The starting design is a 75-residue helical minibinder that rests its second and third helices, and the loop leading into them, against a KOW domain-containing protein from Muribaculaceae.

Target: MESTVQSLQWYAFRMSVRTPHEAQAIARREGFETYYALRKQLKDASYDTPTDEAFQDKPLLPSVIFVKCTEAFALKMQDSKKMWPYRMPGEKSLCPITQRDIDVFRTAVESGCRNLEVIDENLAMGDKVRVLDGIFKDQEGYIVKIRGDKRFVISIPGVVAIATIYIPKHLLAPIP

Starting binder: MKVSKKKQKKIRKDALEKLYSYQKAGRKIPNFILDIVLQEFIENKLVETEEEQAYLIEVLNEGQQGDLEELLKKV

Predicted structure:
């Protein structure tokens, strides 16, 4: 039996000259959910007592928007040269993202972590862990040593890896 | 504002070296590396029109599977 319904999954899209607002509008006309990753950044390095007013939103991935859509929509956007979906590295297949992975990523980005850093996903990842408490409770990721500091790294394979905060060992549970 | 031809050549060379380092190491090129290259070309106006940017995106995607040096010469 042939199904006519395609599943919805998240995809990361490269935007050429389009703004996040324009890309969002294209997807929303089809009824699809969008996400554009914004992190907090101090407006001026001279702020001594940061408050909410001292921060501005800054794109973490300026040329990338996430859309929860069908594979057909993603290929249509590429064919019409409106947005280009991410492909698995070294492959022609698209790179679908689960709702769980996007939710983990959003939590990290929206956490207000000042030291968020996009990193090379090819770095040697340390132990895989689950966080037992705190802002990343129940999240899975890796402990990676970056410039002498061990940091909790959240990865969406084939898409993005971000380094977040130091998490004390007693709040980590190893995952085989 | 477009940068000098000498600087444009250096930007292309640096991009090729960065992308080539993955291929020489037998590693797949991460999407964020492709985005860094794309952003560098856009910010320095090596590609300006929607058509030029689309071409570069398609070259970067194909370069994960082909001769990257040959493809980037066309940009």
């Amino acid at each position: 039996m042939e199904s006519t319904v395609q599943s919805l999954q998240w995809y990361a899209f490269r935007m050429s000259v389009r703004t996040p607002h324009e890309a969002q509008a294209i997807a929303r006309r089809e009824g699809f959910e969008t996400y554009y990753a914004l992190r907090k950044q101090l407006k001026d390095a001279s702020y001594d007592t940061p408050t909410d007013e001292a921060f501005q939103d800054k794109p973490l991935l300026p040329s990338v928007i996430f859309v929860k859509c069908t594979e057909a929509f993603a290929l249509k956007m590429q064919d019409s040269k409106k947005m280009w979906p991410y492909r698995m590295p070294g492959e022609k297949s698209l790179c679908p993202i689960t709702q769980r992975d996007i939710d983990v990523f959003r939590t990290a980005v929206e956490s207000g972590c000042r030291n968020l850093e996009v990193i090379d996903e090819n770095l040697a990842m340390g132990d895989k862990v689950r966080v037992l408490d705190g802002i990343f409770k129940d999240q899975e990721g890796y402990i990676v040593k970056i410039r002498g500091d061990k940091r909790f790294v959240i990865s969406i394979p084939g898409v993005v890896a971000i380094a977040t905060i130091y998490i004390p060992k007693h709040l980590l549970a190893p995952i085989p | 504002m477009k940068v000098s031809k000498k600087k444009q050549k250096k930007i292309r060379k640096d991009a090729l070296e960065k992308l080539y380092s993955y291929q020489k190491a037998g590693r797949k090129i991460p999407n964020f590396i492709l985005d860094i290259v794309l952003q560098e070309f856009i910010e320095n106006k090596l590609v300006e029109t929607e058509e030029e940017q689309a071409y570069l995106i398609e070259v970067l995607n194909e370069g994960q599977q082909g001769d990257l040096e040959e493809l980037l010469k066309k940009v």

On helix 2, binder Asn31 and Asp35 engage target Arg14 and Tyr86. Helix 3 crosses target Ser16, Val17 and Trp84, with binder Glu58 pairing with target Lys81. All structures and outcomes here are computed, and none has been measured.

## Mutant 1: Q64T

Q64T gives predicted affinity on a par with the starting design, which remains the current lead. Binder Gln64, on helix 3, lies against target Pro89 and hydrogen-bonds to the Gly90 backbone. The shorter threonine makes no lasting contact, suggesting these interactions are dispensable.

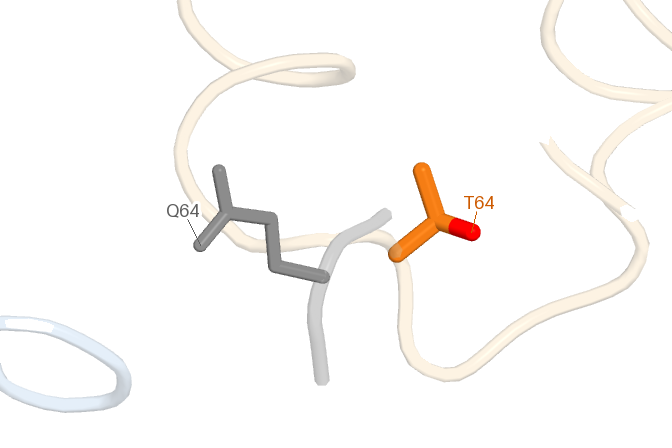
Q64T, with the old side chain gray and the new orange; target residues, blue in close-ups, are too distant to appear here. Dashes in these pictures mark polar contacts in a single prediction; a bond that most other predictions lack is treated as absent in the text.

## Mutant 2: I29F, N31F, A54Q

Together, I29F, N31F and A54Q are expected to lower affinity sharply, and no reliable pose emerges. Phenylalanine cannot reproduce binder Asn31's hydrogen bonds to target Arg14 and the Arg87 and Gly158 backbones. Enlarging Ala54, against target Trp84, could also hurt, so blame cannot be assigned.

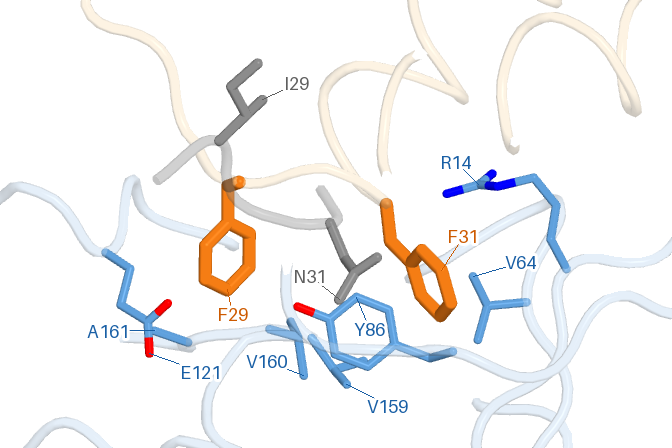
N31F and I29F, with target residues including Arg14, Tyr86 and Glu121.

## Mutant 3: V3I, D35N, Q53I

The model says V3I, D35N and Q53I weaken the interface. The binder adopts a different pose, with Asn35 at target Ile135 and Ile53 at target Asp133 and Leu171. Losing the salt bridge to target Arg14 or the hydrogen bond to the Val17 backbone may contribute. Binder position 3 makes no lasting contact either way.

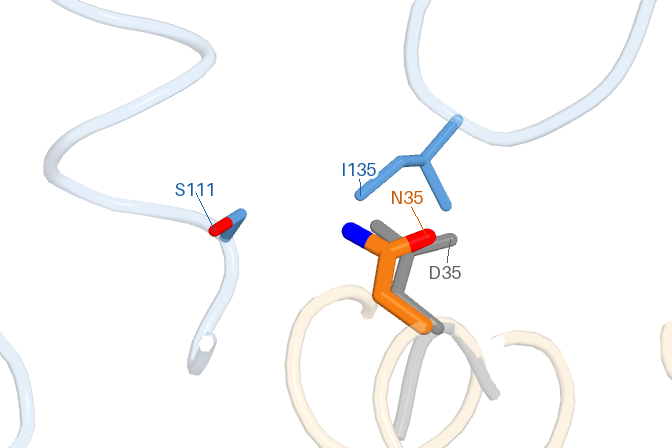
D35N, with target Ser111 and Ile135.

## Mutant 4: F32L, L34R, E58D

When you put F32L, L34R and E58D into the binder, predicted affinity falls. The pose shifts, taking binder residue 32 from target Val118, Ile119 and Asp120 to Leu61 and Val160. Binder Arg34 gives up leucine's contact with target Arg14, perhaps through charge repulsion, and Asp58 loses target Lys81. Any of these could matter.

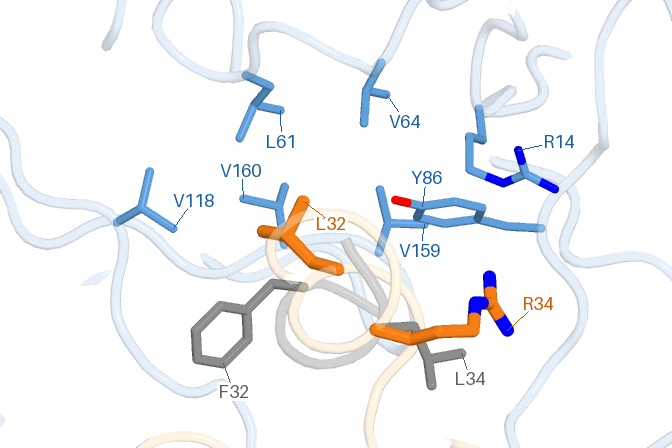
F32L and L34R, with target residues including Arg14, Leu61, Tyr86 and Val118.

## Mutant 5: E50S

Following E50S, modelled binding is essentially unaltered. Binder Glu50, on helix 3, touches target Val17 and forms a salt bridge with Arg18, whereas serine only grazes the surface. Binder Ile42 now meets target Arg18, which may compensate.

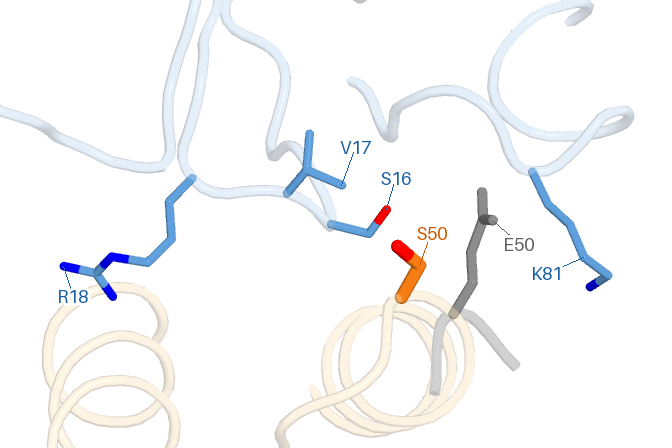
E50S, with target Ser16, Val17, Arg18 and Lys81.

## Mutant 6: R27Q, I29D, Q64T

With R27Q, I29D and Q64T, the binder is predicted to grip far worse, and its placement becomes uncertain. Q64T alone is tolerated, so suspicion falls on the loop. There, binder Arg27 had bonded to the target Asn122 backbone, and Asp29 adds negative charge to a segment facing acidic target Asp120 and Glu121.

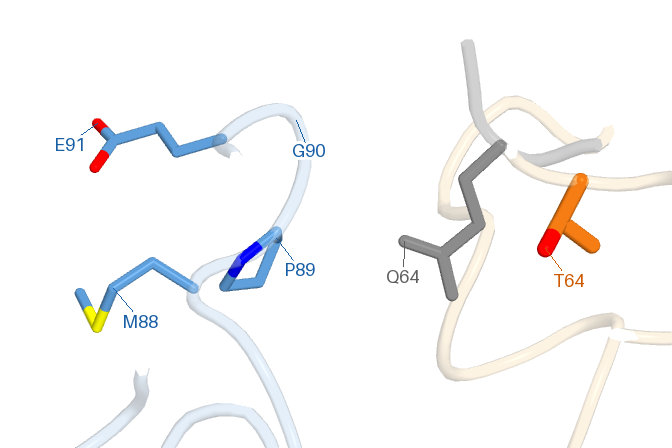
Q64T, with target Met88, Pro89, Gly90 and Glu91.

## Mutant 7: K28R

K28R yields a predicted affinity gain and becomes the current lead. Binder Lys28 touches target Pro89 and Gly90, while arginine spans Pro89 and Asn122. Binder Arg27 gains a salt bridge with target Asp120 as Tyr22 lets go of it, so the benefit may come from resettling the loop.

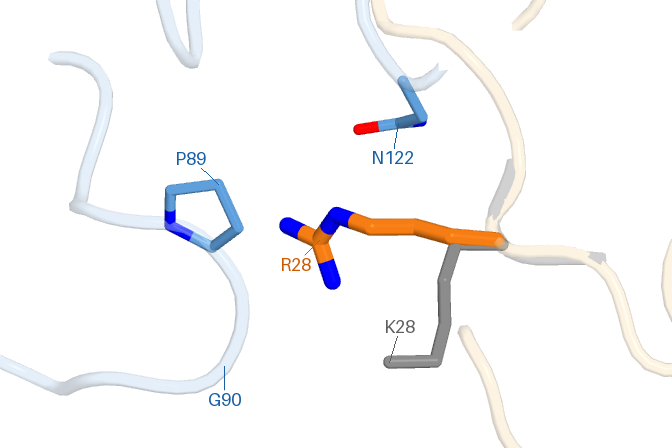
K28R, with target Pro89, Gly90 and Asn122.

## Mutant 8: E58D

E58D is expected to lower affinity relative to the current lead. Aspartate keeps the salt bridge to target Lys81 and the hydrogen bond to Trp84, but loses glutamate's packing against that ring. Other helix 3 contacts rearrange too, suggesting that length matters alongside charge.

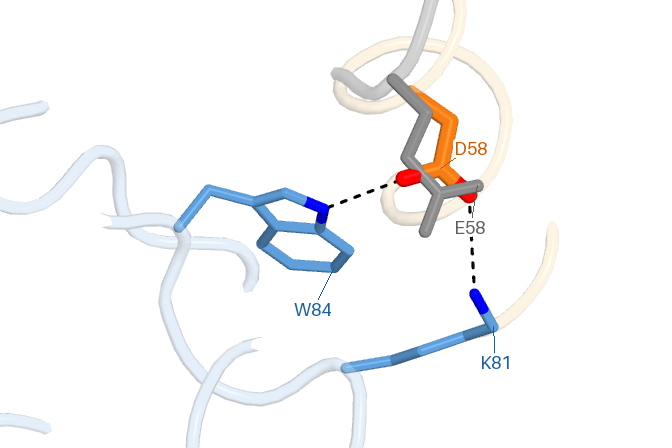
E58D, with target Lys81 and Trp84.

## Mutant 9: R27K, R28K, E48T

The model says R27K, R28K and E48T weaken the interface. Binder residue 27 loses its salt bridge to target Asp120, residue 28 retains only target Pro89, and residue 48 loses a backbone hydrogen bond to target Arg18. Lysine preserves the loop's charge, which apparently does not suffice, though no single substitution is isolated.

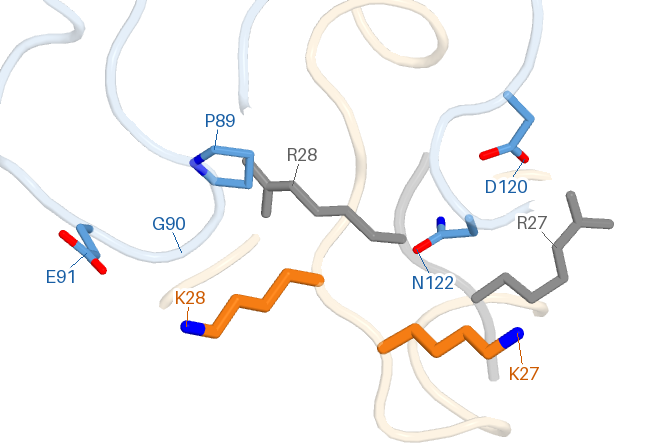
R28K and R27K, with target residues including Pro89, Asp120 and Asn122.

## Mutant 10: R28K, Q53A, D67N

When you put R28K, Q53A and D67N into the binder, predicted affinity rises, and all three carry into the new lead. Binder Ala53 nestles against target Ser16, replacing a hydrogen bond, while Asn31 regains its bond to the target Arg87 backbone. Binder Lys28 gives up target Asn122, and position 67 has no lasting contact. The contacts do not clearly explain the gain, but arginine at 28 is evidently not required.

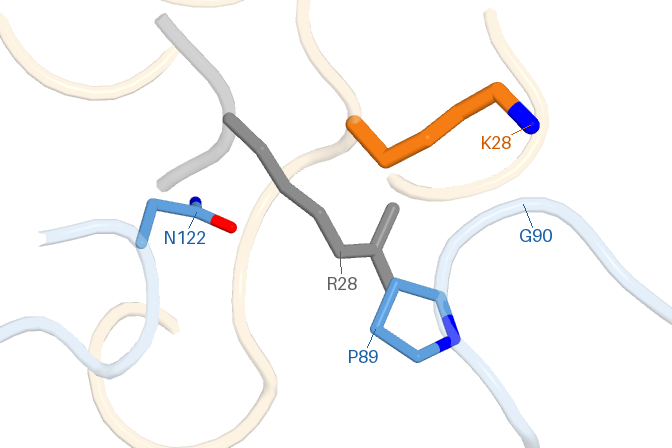
R28K, with target Pro89, Gly90 and Asn122.

## Mutant 11: E58R

Following E58R, modelled binding is greatly reduced. Binder Glu58 pairs with target Lys81 and leans on Trp84, and arginine does neither. Repulsion from the lysine is a plausible cause, consistent with this site favoring a long acidic side chain.

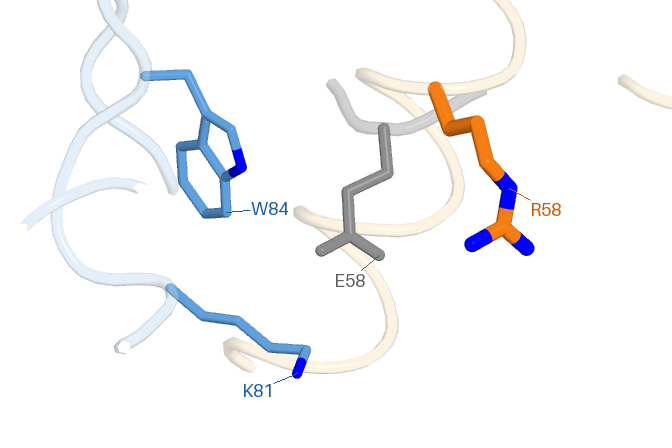
E58R, with target Lys81 and Trp84.

## Mutant 12: K28T, L34E, Q39M

With K28T, L34E and Q39M, the predicted grip is far worse, and the model finds no dependable pose. The original binder residues touch target Pro89, Arg14 and Pro62, respectively. Glutamate might seem a good partner for Arg14, but leucine's nonpolar contact may matter more. This combination cannot settle the question.

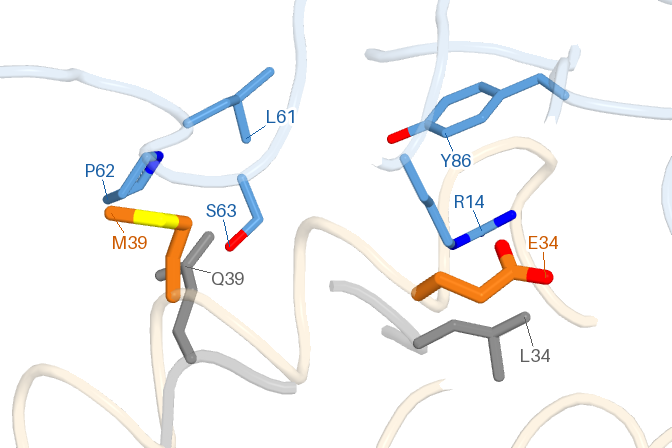
Q39M and L34E on the current lead's pose, with target residues including Arg14, Pro62 and Tyr86.

## Mutant 13: Q65R

Q65R brings a predicted affinity loss. Binder Gln65, late in helix 3, hydrogen-bonds to the target Glu91 backbone. Arginine makes no lasting contact despite that residue's opposite charge, and contacts around binder Asn31 also shift. Disengagement of the helix end may contribute.

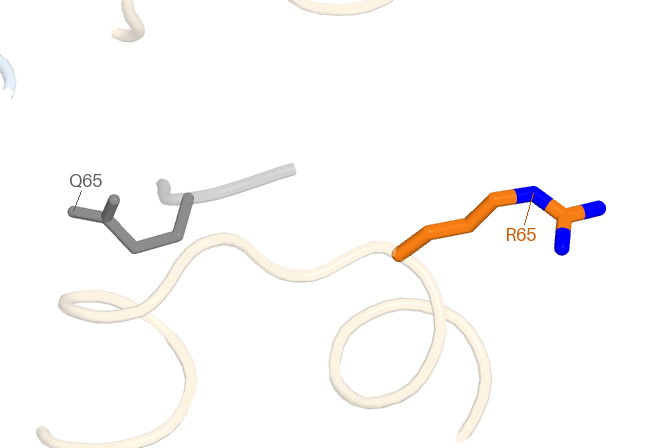
Q65R, with no target residue near enough to draw.

## Mutant 14: N31M

N31M is expected to lower affinity drastically, leaving no trustworthy pose. Binder Asn31 lies against target Tyr86, and its amide can both donate and accept hydrogen bonds among target Arg14, Arg87 and Gly158. Methionine lacks that chemistry. This lone substitution points to Asn31 as an anchor, and fits the earlier result involving phenylalanine.

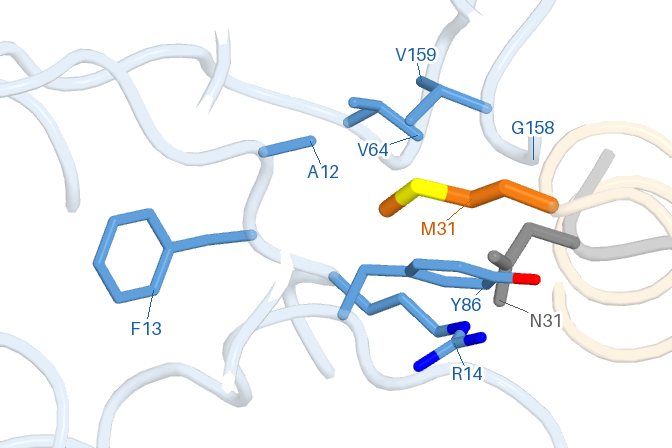
N31M, with target residues including Arg14, Tyr86 and Gly158.

## Mutant 15: Q65M

The model says Q65M leaves the interface about as strong, so the current lead keeps glutamine. Methionine trades the backbone hydrogen bond for packing against target Gly90 and Glu91. Set beside arginine, this suggests that staying in contact matters more than the bond itself.

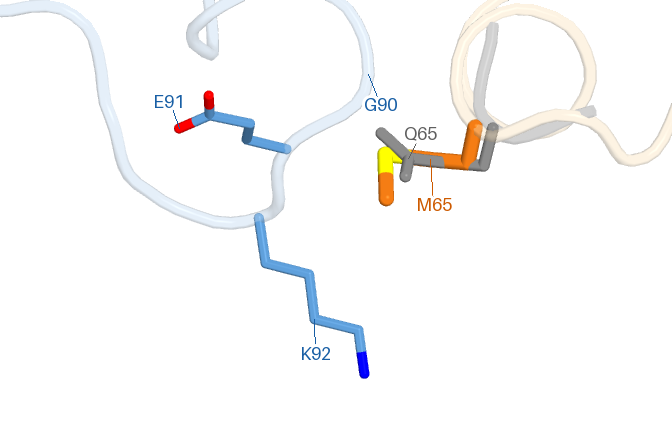
Q65M, with target Gly90, Glu91 and Lys92.

## Mutant 16: P30N

When you put P30N into the binder, predicted affinity rises substantially, making this the new lead. Binder Pro30, just before helix 2, only skims the target. Asparagine rests against target Pro89 and hydrogen-bonds to Asp120 and Asn122, plausibly satisfying polar groups that proline cannot. Binder Tyr22 releases target Asp120, while Leu38 gains contact with target Arg14.

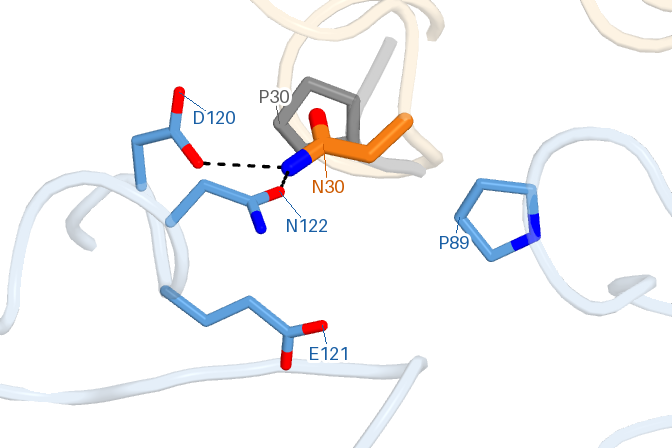
P30N, with target Pro89, Asp120, Glu121 and Asn122.

## The final design

The best design overall carries P30N, Q53A and D67N, with position 28 back to lysine. It is predicted to bind far better than the start, with a confidently modelled interface.

Final binder: MKVSKKKQKKIRKDALEKLYSYQKAGRKINNFILDIVLQEFIENKLVETEEEAAYLIEVLNEGQQGNLEELLKKV

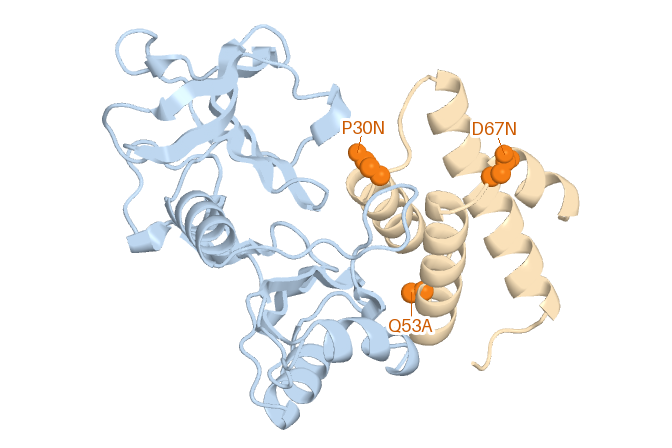
The final complex, with the target pale blue, the binder pale orange and side chains that differ from the start as orange spheres.

## What this target wants

The predictions most clearly favor binder Asn31 bonding into the target's Arg14 site, Asn30 reaching target Asp120 and Asn122, and Glu58 spanning target Lys81 and Trp84.

On weaker evidence from combined substitutions, they favor keeping binder Arg27 near target Asp120, Phe32 against target Val118 and Ile119, Leu34 and Asp35 around target Arg14, and alanines at 53 and 54 facing target Ser16 and Trp84. Binder position 50 tolerates serine, 64 threonine and 65 methionine.

They disfavor large nonpolar side chains at binder position 31, a shorter acid or a positive charge at 58, and arginine at 65.